The starting design is an antibody Fv set against a HicA family toxin from Micrococcales, the toxin of a type II toxin-antitoxin system.

Target: MKEAKRGEVEKFLREQGYSVASDKGDHTKWSKPGARSIPLPRHNRISPGVLRSIEKVIGHLPEEWK

Starting design: VH: QVQLVQSGAEVKKPGSSVKVSCKASGGTFDMITISWVRQAPGQGLEWMGWIVTNNVFLNYAQKFQGRVIITADESSNTAYMELNSLKSEDTAVYYCAKITYFSDSGSKYSGTSAPGIWGQGTMVTVSS VL: DIVLTQTPLSLPVSLGDQASISCRSSQSLLDDDGNNYLHWYLQKPGQSPKLLIYKASNRASGVPDRFSGSGSGTDFTLKISRVEAEDLGVYFCSQILSLDDITFGAGTKLELK

Predicted complex (target, then binder):
């Protein structure tokens, strides 16, 4: 699992039907009806650990992040 | 603001396990990321892993993969770190720390995330 | 792993002295956004670490302006213009290009002569 840029992850989440439910505090909270919310760190690089956790929630990731 | 209170000091024998708790209180509890860091006597700091308390997002440092288990109880905003197969070199103060966003003006992009609010530490002594 | 090498490991000073602490990284900490993800912490005796400087040169809230950070890429410096008694303790540099791979320097103990 590679790292990804925050903007690329945000684009992917929008494509998967997520929207920002909260953009306060230390994380951006991304939500989709019927799905577990995704806490996205306020960091330039989104770590492999976060990407693996997103994959567990969504079921897939772009191949370029793997 | 958010405060982190850890469980008390422990004395353990080699080969046993330890489980340290870290309860977050005060402030707003909407998805807290807790990172675990240890410090052996007279040594520097060593990152062990992290977990999100409201969503079970987690990762482990490679050095501790297979020996460390980090868990969270969403209802009590408490994180736990369990270290198995203890050795004398695991003698250290174990800290939990909340990942905090630091910026000079509240900007969402001009800052960075880092361990910002630390628990008081839990001394774990492993002796034969 | 990114290795951070601090020098000196011990820095004896008199109050009012200028102090300078170096941190060298085995890899560049300059990310493609133009920022250096090198941070400085102070651990006072018997206390938990506290963030002083983030992204090489930005003081955290409440940190006095006698603390300044500089450097880029692989070489970074923390300076204290006039050391006060409350500044004594161990200073750590830390790199956080990714939250999954945080590493720390071995520390520099700032202590009285």

Numbering is sequential along each chain. In CDR-H2, heavy-chain W50, V52 and F57 cover a largely nonpolar patch that includes target I38, P39, V50 and I54. CDR-H3 reaches the acidic target residues D23 and D26, and joins the light chain around the target's R42–R45 loop. Structures and outcomes alike come from computed predictions, with nothing measured. Each candidate is built on the reference, the best design so far, and compared with it.

The first candidate combines heavy-chain D30T and F57K with light-chain D33L and L97E. Originally, D30 pairs with target K29, F57 covers the nonpolar patch, D33 touches target N44, and L97 meets target H43 and R45. After these edits, the binder is predicted to bind far more loosely. No reliable pose emerges. Burying a charged lysine may be costly, but the edits cannot be separated.

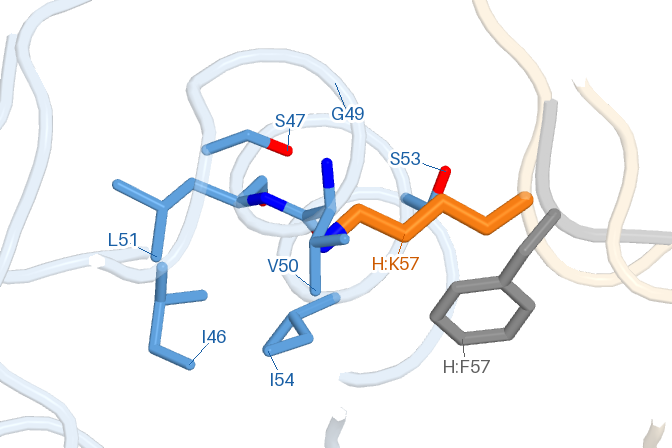
Heavy-chain F57K is overlaid on the reference pose near target V50, S53 and I54, with the old side chain gray, the new one orange and target residues blue. Each close-up shows one of several predicted models, with close polar atoms joined by dashes; some don't hold up in repeat predictions, and the text doesn't count them.

Next come heavy-chain F57Y, on the same patch, and K108L, at a lysine paired with target D23. On this prediction, they would make binding much weaker. Y57 hydrogen-bonds to the backbone of target P39 but leaves target I38 and V57, while L108 cannot form the salt bridge. Either loss could matter.

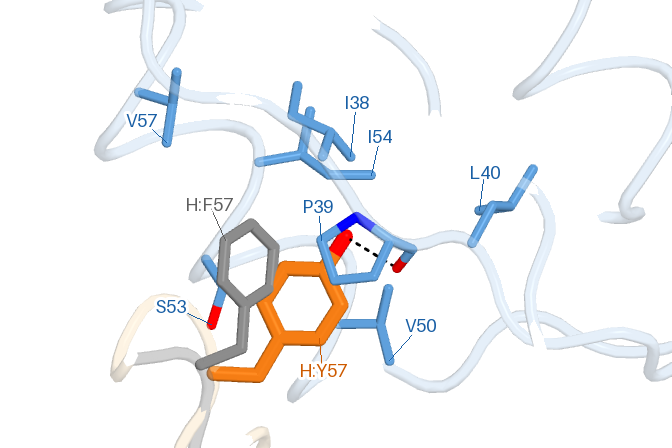
Heavy-chain F57Y is shown with target I38, P39 and I54.

Now take heavy-chain L58N, T100N and S113G with light-chain D31N. L58 and T100 only graze the target, S113 hydrogen-bonds to target R42 and H43, and D31 engages target N44 and R45. Introducing these edits lowers the predicted affinity. G113 gives up the hydrogen bonds and neutral N31 loses the salt bridge to R45, which together may explain the decline.

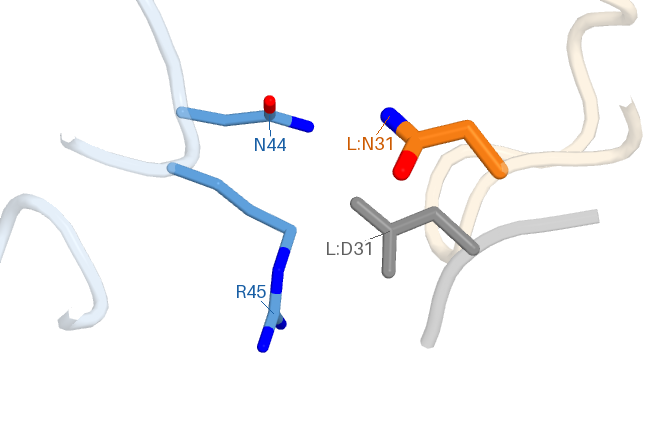
Light-chain D31N is shown with target N44 and R45.

Heavy-chain K108R changes only the partner of target D23. With it, the modelled binder appears to bind about as tightly, so the reference stays. Arginine keeps that salt bridge and adds one to target E10, but nearby target R6 may offset the gain by repulsion.

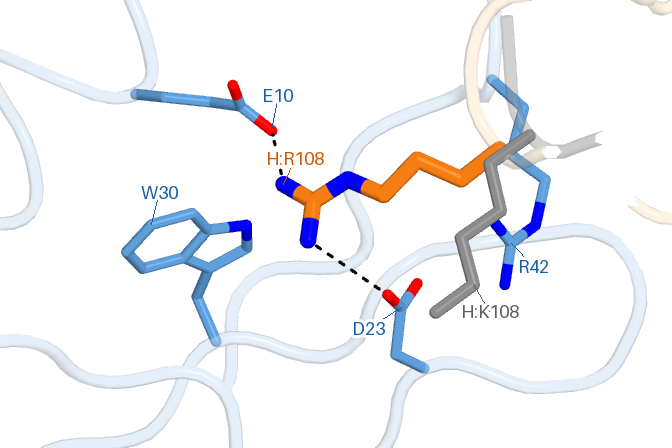
Heavy-chain K108R is shown with target E10, D23 and R42.

Heavy-chain D30E lengthens the partner of target K29, while light-chain Y37N replaces a ring resting on target H43. The binder bearing both is predicted to engage the target more tightly and becomes the reference. E30 keeps the salt bridge, and N37 makes no lasting contact. The benefit may be indirect: heavy-chain Y101 now packs against target H43, Y109 against target R42, and the L58 backbone bonds to target S53, although some other contacts fade.

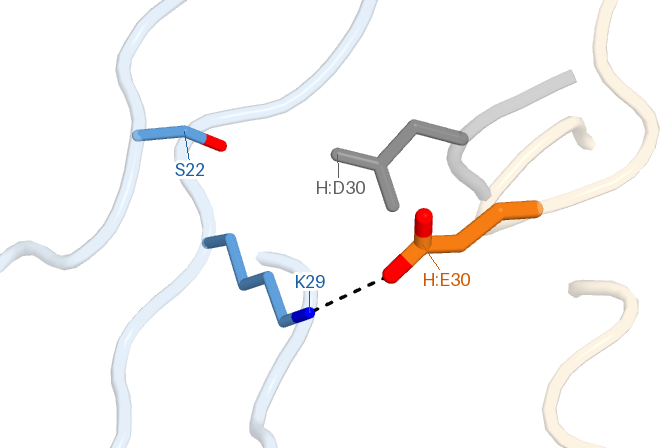
Heavy-chain D30E is shown with target S22 and K29.

Consider heavy-chain K98I, Y109R and S110G with light-chain D100S. K98 pairs with target D26, Y109 lies against target R6 and R42–N44, S110 brushes target N44, and D100 hydrogen-bonds to target S47 and G49. The predicted outcome is far looser binding, without a dependable pose. Removing a salt bridge while placing arginine among target arginines could be responsible.

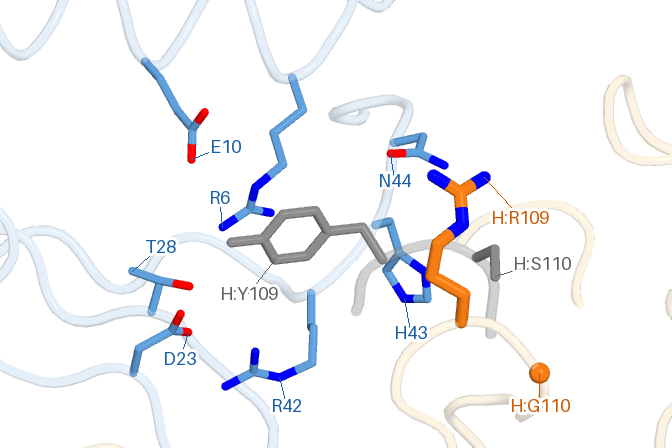
Heavy-chain Y109R and S110G are overlaid on the reference pose near target R6, R42 and N44.

Heavy-chain N54I and S113E replace an asparagine skimming target R36, S37 and P39 and a serine bonded to target H43. After these edits, the binder is expected to bind about as before, and neither is kept. I54 packs against target P39 while E113 loses the hydrogen bond, possibly an even trade.

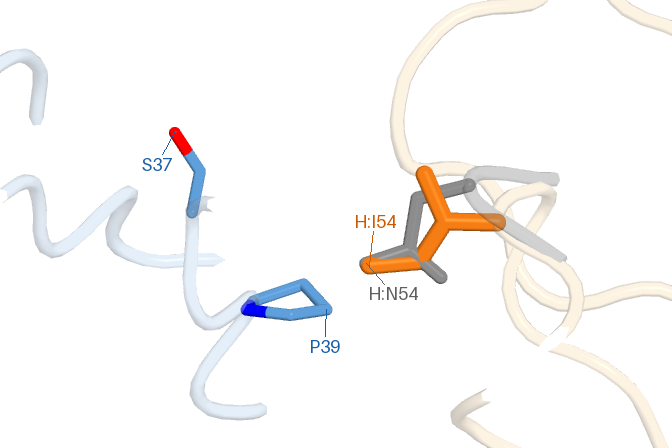
Heavy-chain N54I is shown with target S37 and P39.

Another candidate joins heavy-chain K108R, Y109V and T112D to light-chain D33Y. K108 pairs with target D23, Y109 and D33 both contact target N44, and T112 grazes target H43. On this prediction, the set would make binding much weaker. The pose is uncertain. Since K108R alone was tolerated, suspicion falls on the others, including the loss of Y109's broad ring.

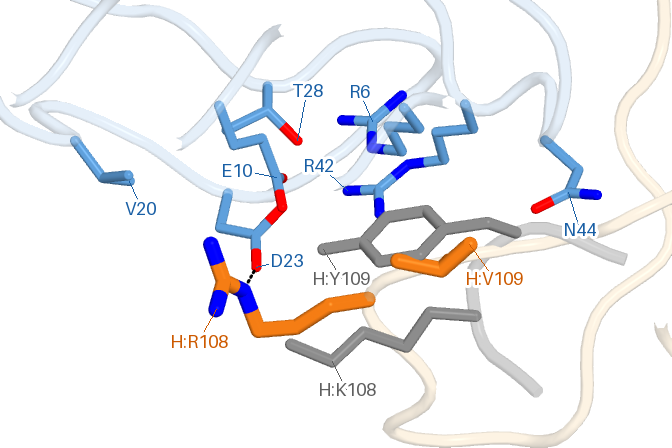
Heavy-chain Y109V and K108R are shown with target R6, D23 and R42.

Heavy-chain F57Y, Y109F and S113G come with light-chain S98R. They alter the ring on the nonpolar patch, the ring beside target R42, a hydrogen bond to target H43 and a glancing contact with target S47. Introducing them sharply lowers the predicted affinity. With no credible pose, even these modest aromatic swaps cannot be assumed harmless.

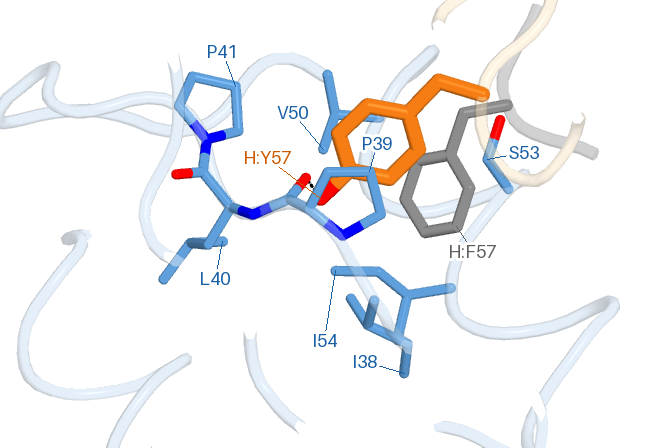
Heavy-chain F57Y is shown with target I38, P39 and V50.

Heavy-chain W50M and Y109Q replace the rings against target G49 and V50 and against target R6 and R42–N44. With these edits, the modelled binder appears to bind far less tightly. M50 has no stable contact and Q109 merely brushes target R6. Flexible side chains probably cannot supply the flat packing surfaces that the rings offer.

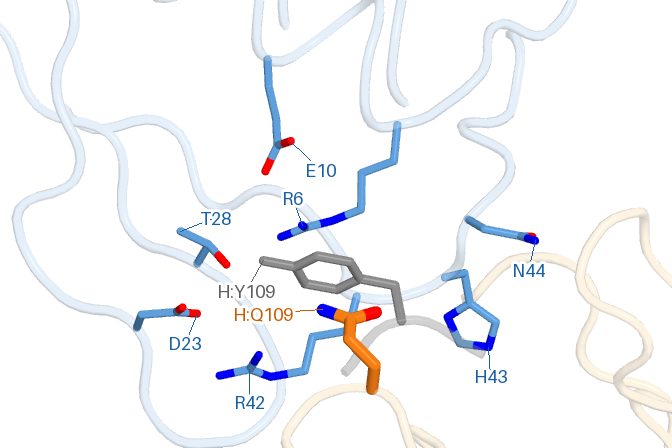
Heavy-chain Y109Q is shown with target R6, R42 and H43.

The following candidate carries heavy-chain F29W, E30D, L58K and G111S. F29 has no steady target contact, E30 pairs with target K29, L58 bonds to target S53 through its backbone, and G111 grazes target H43. This binder is predicted to engage the target more tightly, so all four edits carry forward. The edited sites explain little: K58 keeps the backbone bond, and D30 even loses the salt bridge. Loop adjustment may matter, since heavy-chain S110 gains a backbone bond to target R42 and Y101 shifts from R42 to target P41.

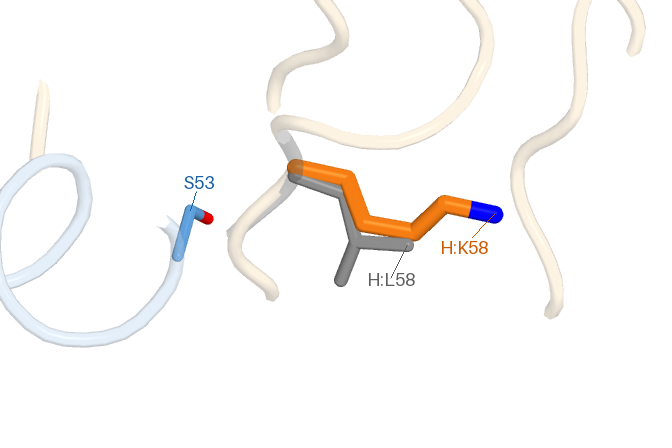
Heavy-chain L58K is shown with target S53.

Heavy-chain F57Y now appears alone, at the ring touching target I38, P39, V50, S53 and I54. The prediction is much looser binding than the reference. Tyrosine again loses I38, and heavy-chain N59 stops packing against target G49. The site seems to have little room for an added hydroxyl, which could also account for much of the loss in earlier candidates containing F57Y.

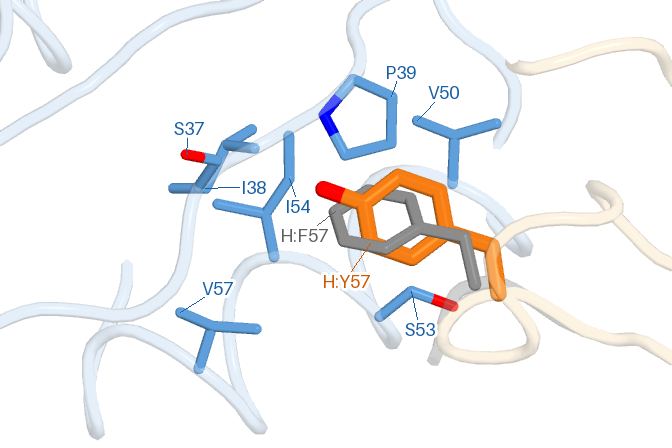
Heavy-chain F57Y is shown with target I38, P39, V50 and I54.

Heavy-chain M31F changes a residue that packs against target K29 and P39 and bonds to target H27 through its backbone. After this edit, the binder is predicted to bind more tightly, and it becomes the reference. F31 keeps those contacts and also packs against H27, while heavy-chain D30 gains a hydrogen bond to target S22. A rigid ring probably fills the space between histidine, proline and the lysine's hydrocarbon stem better than methionine does.

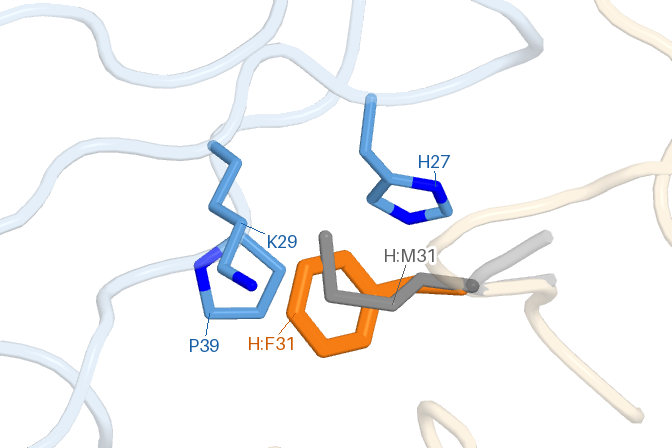
Heavy-chain M31F is shown with target H27, K29 and P39.

Take heavy-chain F57Y, S110E and S111L with light-chain D31G. F57 covers the nonpolar patch, S110 and S111 hydrogen-bond along target R42–R45, and D31 pairs with target R45. On this prediction, the edits would make binding much weaker. No trustworthy pose results. F57Y might suffice to explain the drop, so the other edits are hard to judge.

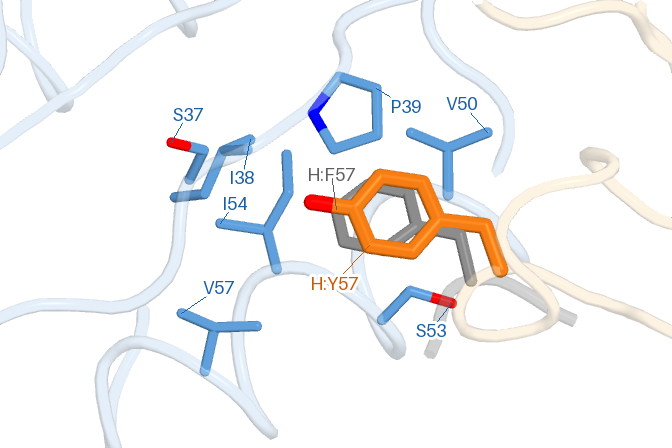
Heavy-chain F57Y is shown with target P39, S53 and I54.

Heavy-chain F57W puts a larger ring on that patch. Introducing it greatly lowers the predicted affinity. W57 touches the same target residues, but heavy-chain V52 and N54 lose their packing against target P39. Extra bulk probably pushes the neighbors off, again suggesting a site sized for phenylalanine.

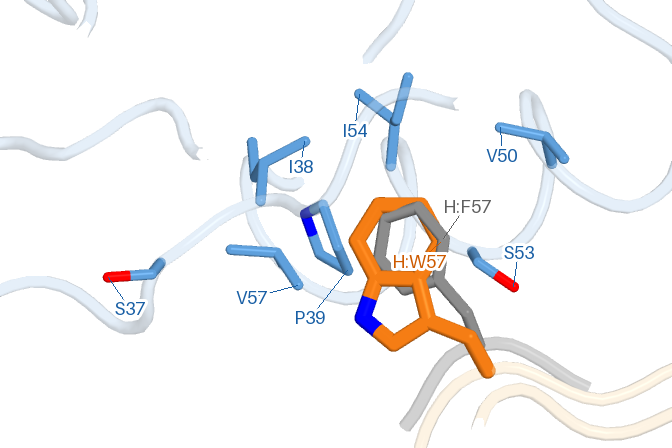
Heavy-chain F57W is shown with target I38, P39 and I54.

Heavy-chain D30L, T33S, Y109A and T112I alter hydrogen-bond partners of target S22 and H27, the ring against target R6, R42 and H43, and a slight contact with H43. With these edits, the modelled binder appears to bind far less tightly. S33 keeps its bond, but L30 loses target S22 and A109 no longer reaches R6. Heavy-chain K108 also parts from target D23, so the damage is probably spread across several sites.

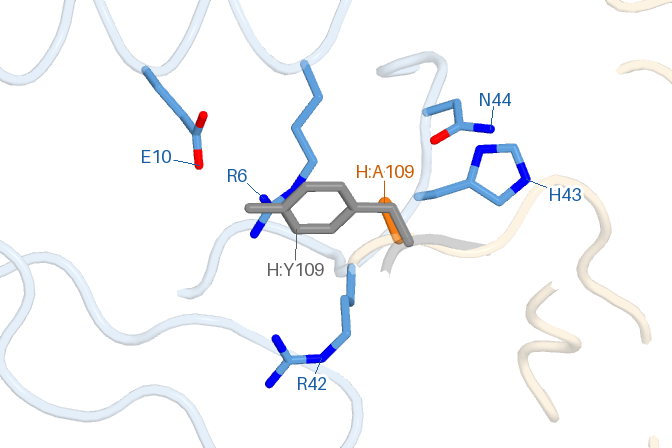
Heavy-chain Y109A is shown with target R6, R42 and H43.

Now consider heavy-chain V52R, N54L, K108R and S113D. V52 and N54 rest on target P39, N54 also bonds to target R36, K108 pairs with target D23, and S113 grazes target H43. The binder bearing these edits is predicted to engage the target far less tightly. No convincing pose forms, although a long, charged arginine in valine's small nonpolar site is a plausible cause.

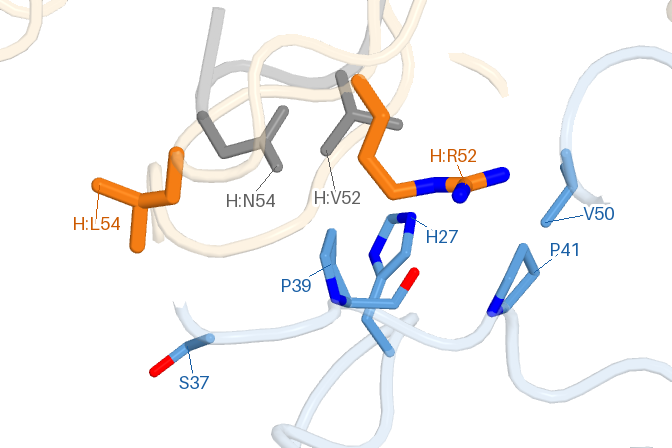
Heavy-chain V52R and N54L are overlaid on the reference pose near target H27, P39 and P41.

Heavy-chain Y109F and light-chain D100T edit the ring against target R6, R42 and H43 and the aspartate bonded to target S47 and G49. The predicted result is much looser binding. F109 loses H43, T100 loses its hydrogen bonds, and heavy-chain S110 surrenders part of its hold on target R42–N44. Either edit may have unsettled this polar network.

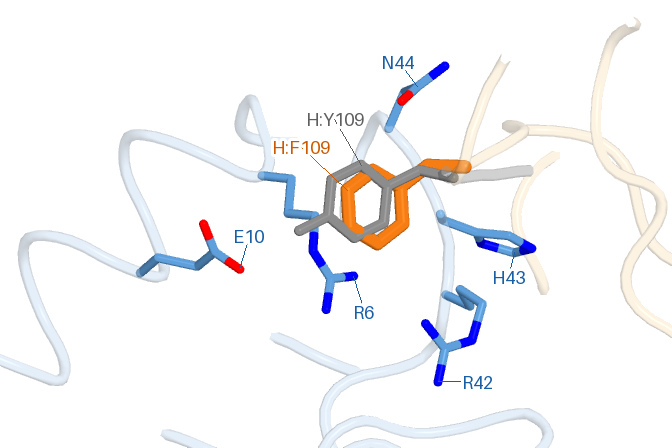
Heavy-chain Y109F is shown with target R6, R42 and H43.

The best design overall is the reference established by M31F, with a confidently modelled interface and far stronger predicted binding than the start. It carries heavy-chain F29W, M31F, L58K and G111S and light-chain Y37N, while heavy-chain position 30 has returned to aspartate.

Final design: VH: QVQLVQSGAEVKKPGSSVKVSCKASGGTWDFITISWVRQAPGQGLEWMGWIVTNNVFKNYAQKFQGRVIITADESSNTAYMELNSLKSEDTAVYYCAKITYFSDSGSKYSSTSAPGIWGQGTMVTVSS VL: DIVLTQTPLSLPVSLGDQASISCRSSQSLLDDDGNNNLHWYLQKPGQSPKLLIYKASNRASGVPDRFSGSGSGTDFTLKISRVEAEDLGVYFCSQILSLDDITFGAGTKLELK

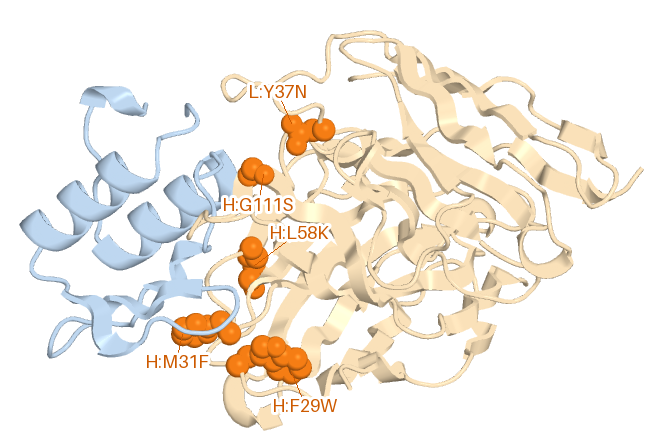
The final complex shows the target in pale blue and the binder in pale orange, with side chains that differ from the start as orange spheres.

For this target, the predictions most clearly favor two heavy-chain phenylalanines: F31 against target H27, K29 and P39, and F57 on the patch around target I38, V50 and I54. Avoid tyrosine or tryptophan at heavy-chain 57. Heavy-chain 108 accepts either lysine or arginine opposite target D23.

Less certainly, because the evidence comes from combined edits, the predictions favor keeping aromatic W50 and Y109, compact V52 and positive K98 in the heavy chain, with small polar S110 and S111 along target R42–R45. In the light chain, they favor acidic D31 and D33 near target R45, and D100 at target S47 and G49. Avoid adding charge to the nonpolar patch, shrinking these rings or stripping away several polar anchors at once.